# Editing a nanobody against an ASCH domain-containing protein

Target, an ASCH domain-containing protein from Eubacteriales: MRTVLLSLKPEVFQNVLSGKKIYEHRKVFPDGPVTAYIYISRPVQALAGIMYLRNKKEIIEWEKTYKDDCTALERIDEYLKHHKVAMEIQKFQNTTSVSLDKIKKVFSK

Starting nanobody, numbered sequentially along the chain: QVQLVESGGGLVQAEGSLRLSCLVSGDDISNYIVGWYRQAPGKQREFVARIDLVGGTTYADSVRGRFTISKDNSKKTLYLQMGSLQPEDTAVYYCRLGFASGYWGQGTQVTVSS

None of these binders has been made or tested; all structures and binding effects are predictions.

## CDR1 and CDR2

The first design has asparagine in place of Asp52, in CDR2, and ranks higher than the starting nanobody. Aspartate rests against the target's Ser18, while asparagine also reaches Leu17, though the binder's Ser101 loses a hydrogen bond to target Arg54. A neutral amide is probably easier to tuck against this helix than a charged carboxylate. This design becomes the parent, the basis for further edits.

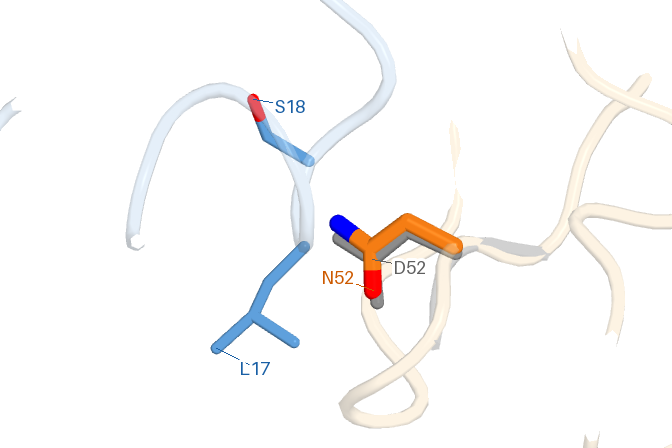
Asparagine (orange) in place of Asp52 (gray), with target Leu17 and Ser18 (blue). The close-ups each come from a single predicted structure, whose polar contacts are dashed; the discussion ignores those that don't recur across predictions.

Aspartate in place of Asn31, with isoleucine in place of Leu53, ranks far lower. In the parent, Asn31 in CDR1 and Leu53 in CDR2 form backbone hydrogen bonds with the target's Phe92 and Leu17, respectively. The new design has no reliable placement on the target, and either edit could be responsible.

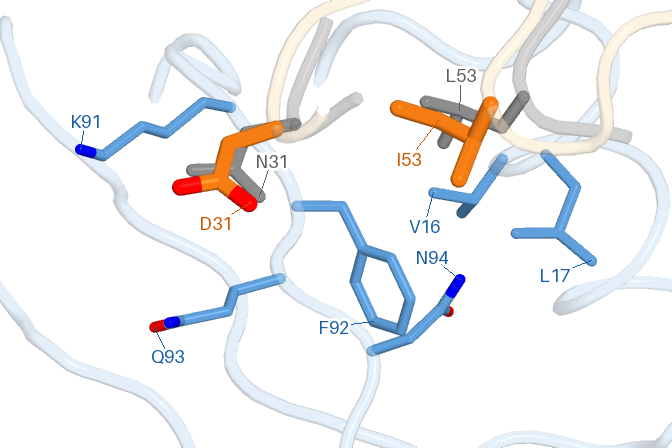
Aspartate in place of Asn31 and isoleucine in place of Leu53, near target Leu17, Lys91 and Phe92.

Next come glutamate in place of Tyr32 and phenylalanine in place of Leu53, and the design ranks far lower. The parent's Tyr32 lies against target Lys91, and its Leu53 against Leu17 and Phe92. Although glutamate could in principle pair with the lysine, no dependable complex emerges, and the two effects cannot be separated.

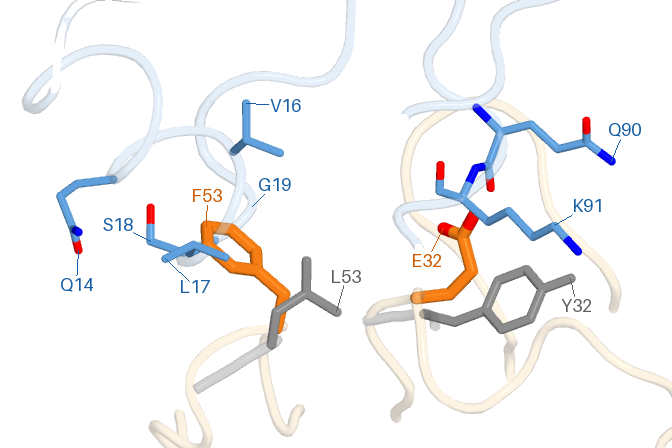
Glutamate in place of Tyr32 and phenylalanine in place of Leu53, overlaid on the parent's pose near target Leu17 and Lys91.

With tryptophan in place of Ile33, in CDR1, the design ranks far lower. Isoleucine sits against the target's Gly19, whereas the tryptophan design finds no convincing position. There may be too little room for a double ring.

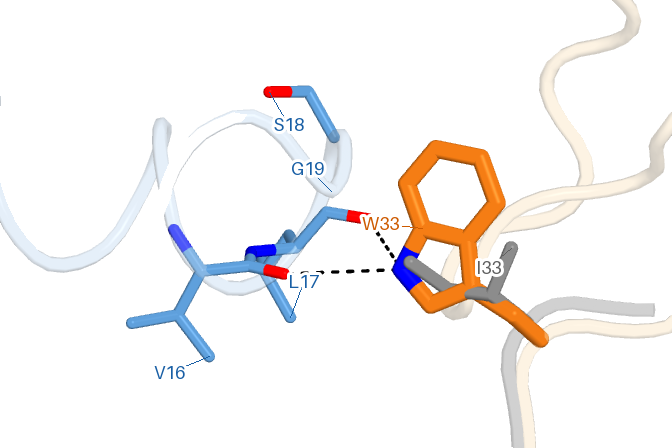
Tryptophan in place of Ile33, beside target Val16 to Gly19.

## CDR3 and the strand around target Ile89

Arginine in place of Phe99, in CDR3, ranks higher and is carried forward. Phenylalanine contacts the target's Val16, Ile22, Ile89, Gln90 and Lys91. Arginine keeps Ile22 and Ile89 while hydrogen bonding to the backbone of Val16 and Lys21. The site apparently rewards a side chain that offers both a nonpolar surface and a hydrogen bond donor. Smaller contacts change too, with the binder's Tyr103 gaining a bond to target Arg54.

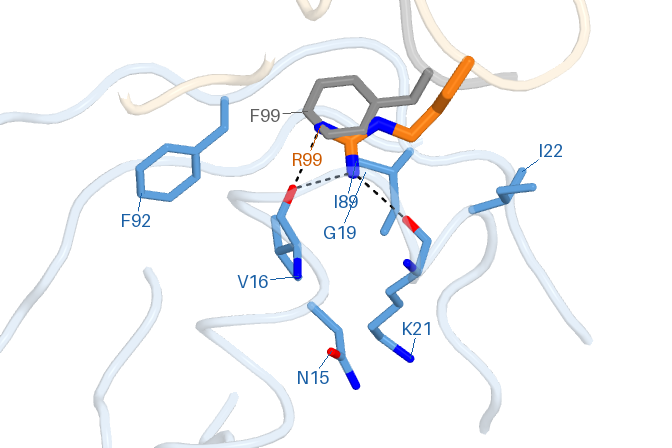
Arginine in place of Phe99, among target Val16, Lys21, Ile22 and Ile89.

The following design combines tryptophan in place of Arg99 with tyrosine in place of Ser101, and it ranks higher. Trp99 keeps the hydrogen bond to the target's Val16 backbone, gives up the one to Lys21, and spreads over Val16, Ile22 and Ile89 through Phe92. Where serine bonded to target Glu88, Tyr101 lies across Arg54, Asn55, Glu88 and Gln90.

The backbones of Ala100 and Tyr101 also now hydrogen bond with that of target Ile89. Broader packing and this pairing plausibly explain the gain, but neither edit can take sole credit. Both pass into the new parent.

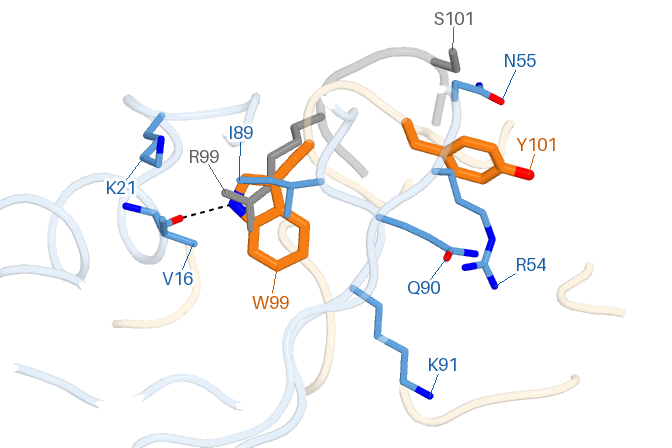
Tryptophan in place of Arg99 and tyrosine in place of Ser101, with target Val16, Arg54, Ile89 and Gln90.

Arginine in place of Tyr101 ranks far lower. It forms a salt bridge with the target's Glu88 but brings its positive charge close to Lys57. The ring's packing and the backbone pairing with Ile89 disappear, and the salt bridge seems a poor exchange for them.

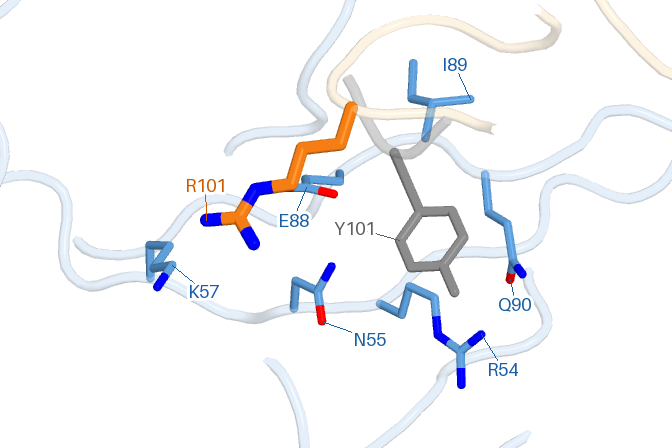
Arginine in place of Tyr101, near target Lys57, Glu88 and Ile89.

The design with glycine in place of Ala100 also ranks far lower. Alanine nestles against the target's Ile22, Tyr23 and Glu88, while glycine makes only glancing contact and loses the backbone bond to Ile89. The methyl group probably both fills space and limits the loop's flexibility.

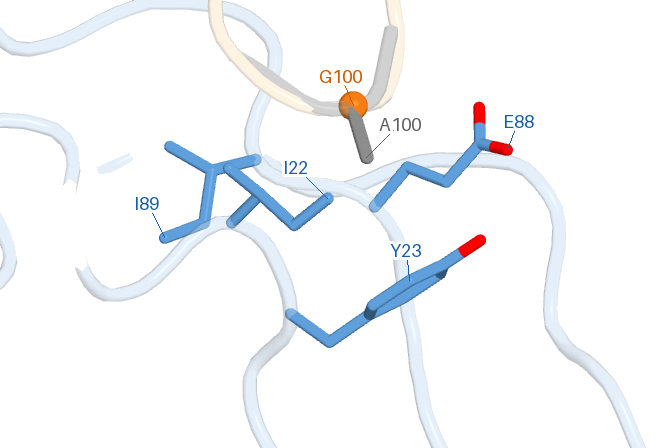
Glycine in place of Ala100, by target Ile22, Tyr23, Glu88 and Ile89.

## The flanks of the central contact

Pairing aspartate in place of Ile33 with alanine in place of Tyr103 gives a design that ranks far lower. By now the parent's Ile33 only grazes target Val16 to Gly19, while its Tyr103, in CDR3, hydrogen bonds to Gln90. The new design cannot be placed with confidence. The added charge, the missing tyrosine or both could be the cause.

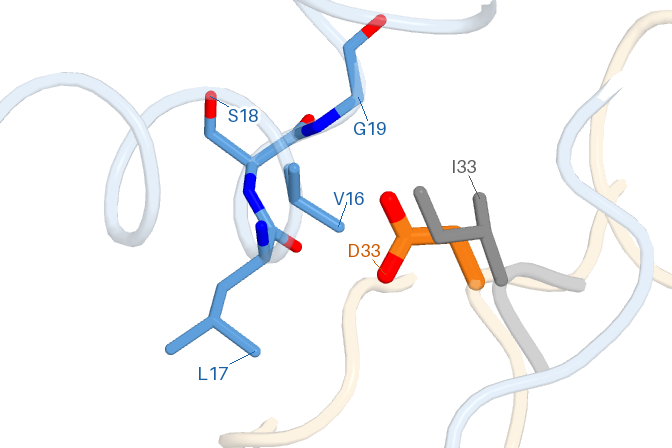
Aspartate in place of Ile33, overlaid on the parent's pose beside target Val16 to Gly19.

Asparagine in place of Tyr101 ranks far lower. It touches and hydrogen bonds to the target's Glu88, but no longer covers Arg54, Asn55 or Gln90. The backbone pairing with Ile89 is lost again, suggesting that the ring helps hold CDR3 against the strand.

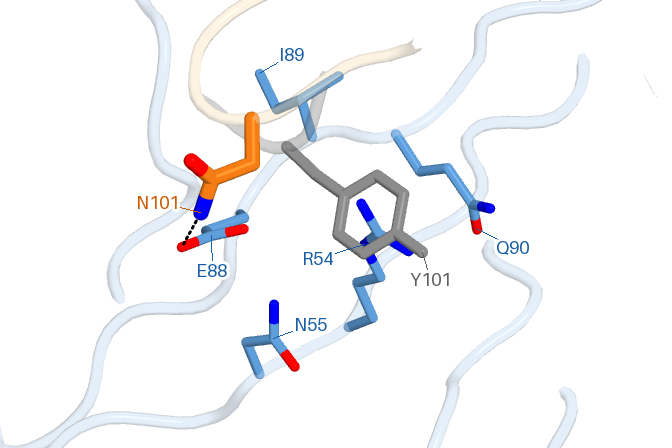
Asparagine in place of Tyr101, near target Arg54, Glu88 and Gln90.

With glutamine in place of Ile33, the design ranks about level with the parent, which is retained. Glutamine trades isoleucine's faint contact for a hydrogen bond to the backbone of target Gly19. That bond may merely repay the cost of taking the amide away from water.

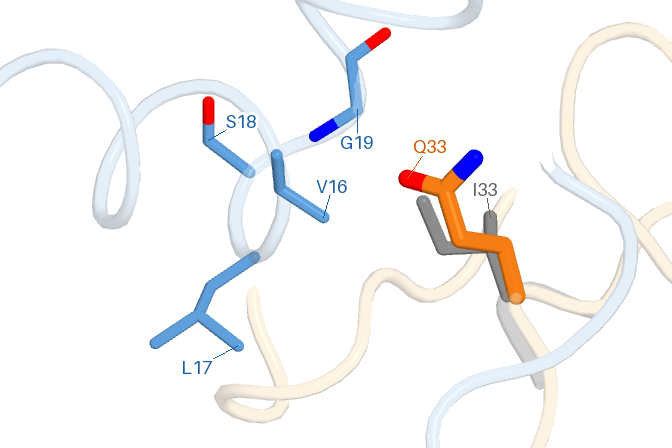
Glutamine in place of Ile33, beside target Val16 to Gly19.

## The helix contact and the strand edge

Tryptophan in place of Leu53, on its own, ranks far lower. Leucine fits against the target's Leu17 and Phe92, but with tryptophan no trustworthy binding arrangement is predicted. The larger side chain probably does not fit.

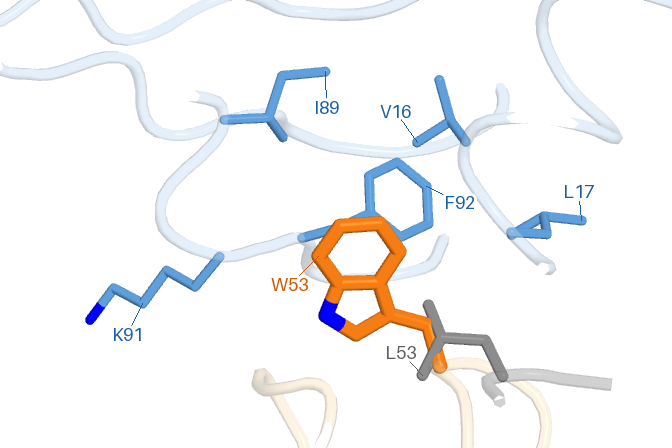
Tryptophan in place of Leu53, near target Val16, Leu17 and Phe92.

Next door, histidine in place of Asn52 ranks far lower. Both side chains touch target Ser18, yet the nanobody shifts and its Ala100 loses the backbone bond to Ile89. The bulkier ring may nudge the whole binder, so that an edit in CDR2 is felt in CDR3.

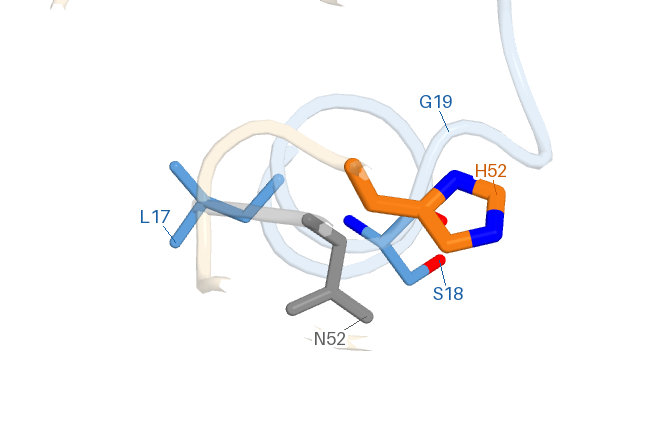
Histidine in place of Asn52, by target Leu17, Ser18 and Gly19.

A design carrying valine in place of Trp99 and threonine in place of Tyr103 ranks far lower. Of tryptophan's target partners, valine keeps only Ile22, and threonine makes no lasting contact where tyrosine bonded to Gln90. The backbone pairing with Ile89 goes too. Both side chains look too short, though their shares of the loss are unknown.

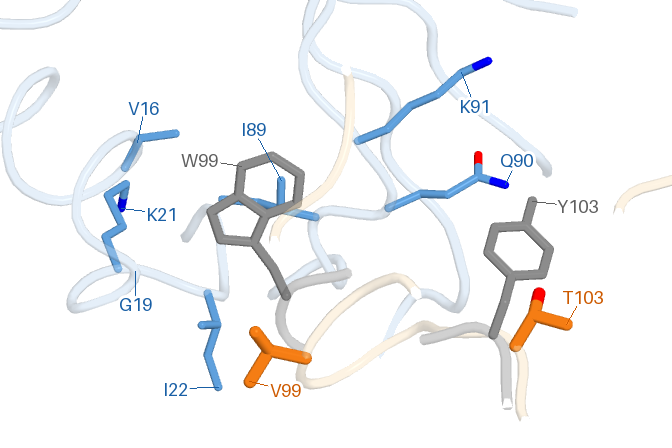
Valine in place of Trp99 and threonine in place of Tyr103, near target Val16, Ile22, Ile89 and Gln90.

Glutamate in place of Tyr101 ranks lower. The ring's packing and the pairing with target Ile89 give way to backbone hydrogen bonds from Glu101 to target Glu88 and from Gly102 to target Arg54. These may soften the loss, but the contacts do not clearly explain why glutamate costs less than arginine or asparagine.

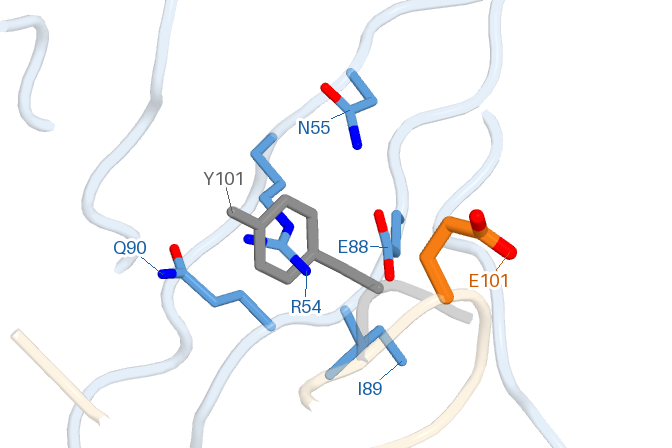
Glutamate in place of Tyr101, near target Arg54, Glu88 and Ile89.

With tyrosine in place of Leu53, the design ranks far lower. Tyrosine keeps leucine's contacts with target Leu17 and Phe92 and adds Val16. Meanwhile the binder's Trp99 loses its hydrogen bond to Val16 and its packing against Val16 and Ile89. The two rings appear to compete for space, so a local gain disturbs a more valuable contact.

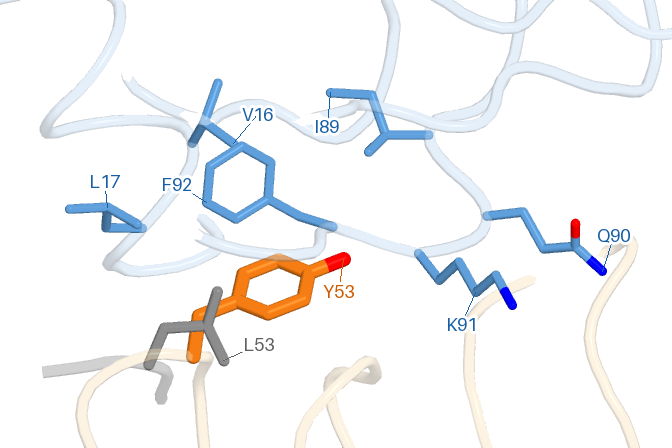
Tyrosine in place of Leu53, among target Val16, Leu17, Ile89 and Phe92.

Leucine in place of Asn31 ranks lower. It preserves the contact with target Lys91 and the backbone bond to Phe92, and also touches Gln93. The contacts do not explain the drop, though these polar neighbors may suit an amide better.

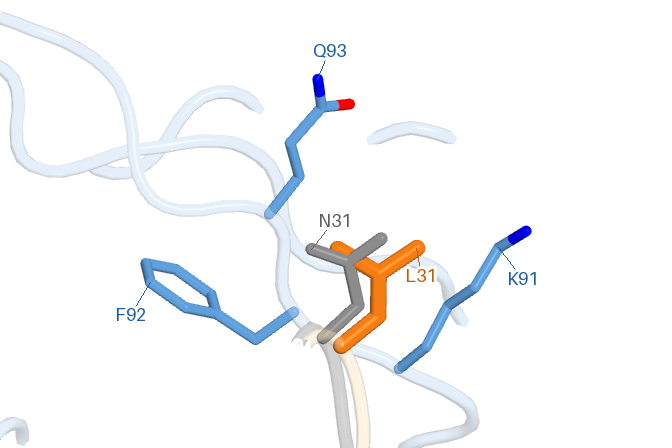
Leucine in place of Asn31, by target Lys91, Phe92 and Gln93.

## The interface as a whole

The best design has asparagine in place of Asp52, tryptophan in place of Phe99 and tyrosine in place of Ser101. It ranks far higher than the starting nanobody, and its interface is predicted with moderate confidence.

Its sequence: QVQLVESGGGLVQAEGSLRLSCLVSGDDISNYIVGWYRQAPGKQREFVARINLVGGTTYADSVRGRFTISKDNSKKTLYLQMGSLQPEDTAVYYCRLGWAYGYWGQGTQVTVSS

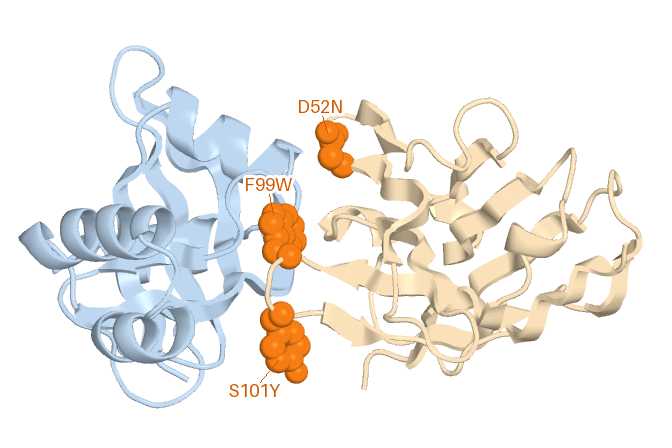
The final complex, with the target pale blue, the nanobody pale orange and the side chains that differ from the start as orange spheres.

The predictions favor a CDR3 that pairs its backbone with target Ile89. Binder position 99 suits a large side chain that covers Ile22 and Ile89 and donates a hydrogen bond to the Val16 backbone. Position 100 needs alanine's methyl group, and position 101 does best with tyrosine spanning Arg54 to Gln90 across the target's surface.

Against the target's helix, the models prefer a small, neutral asparagine at binder position 52 and leucine at 53, while 33 accepts isoleucine or glutamine. Asn31 is preferred to leucine. The binder's Asp27 salt bridge and Tyr32 contact with target Lys91 remain, as does the Tyr103 bond to Gln90, though none is examined in isolation.

The predictions argue against bulky rings at 33, 52 and 53, glycine at 100, and trading Tyr101 for a charged or small polar residue. An extra contact is unlikely to help if it displaces Trp99 or breaks the backbone pairing with the target's strand.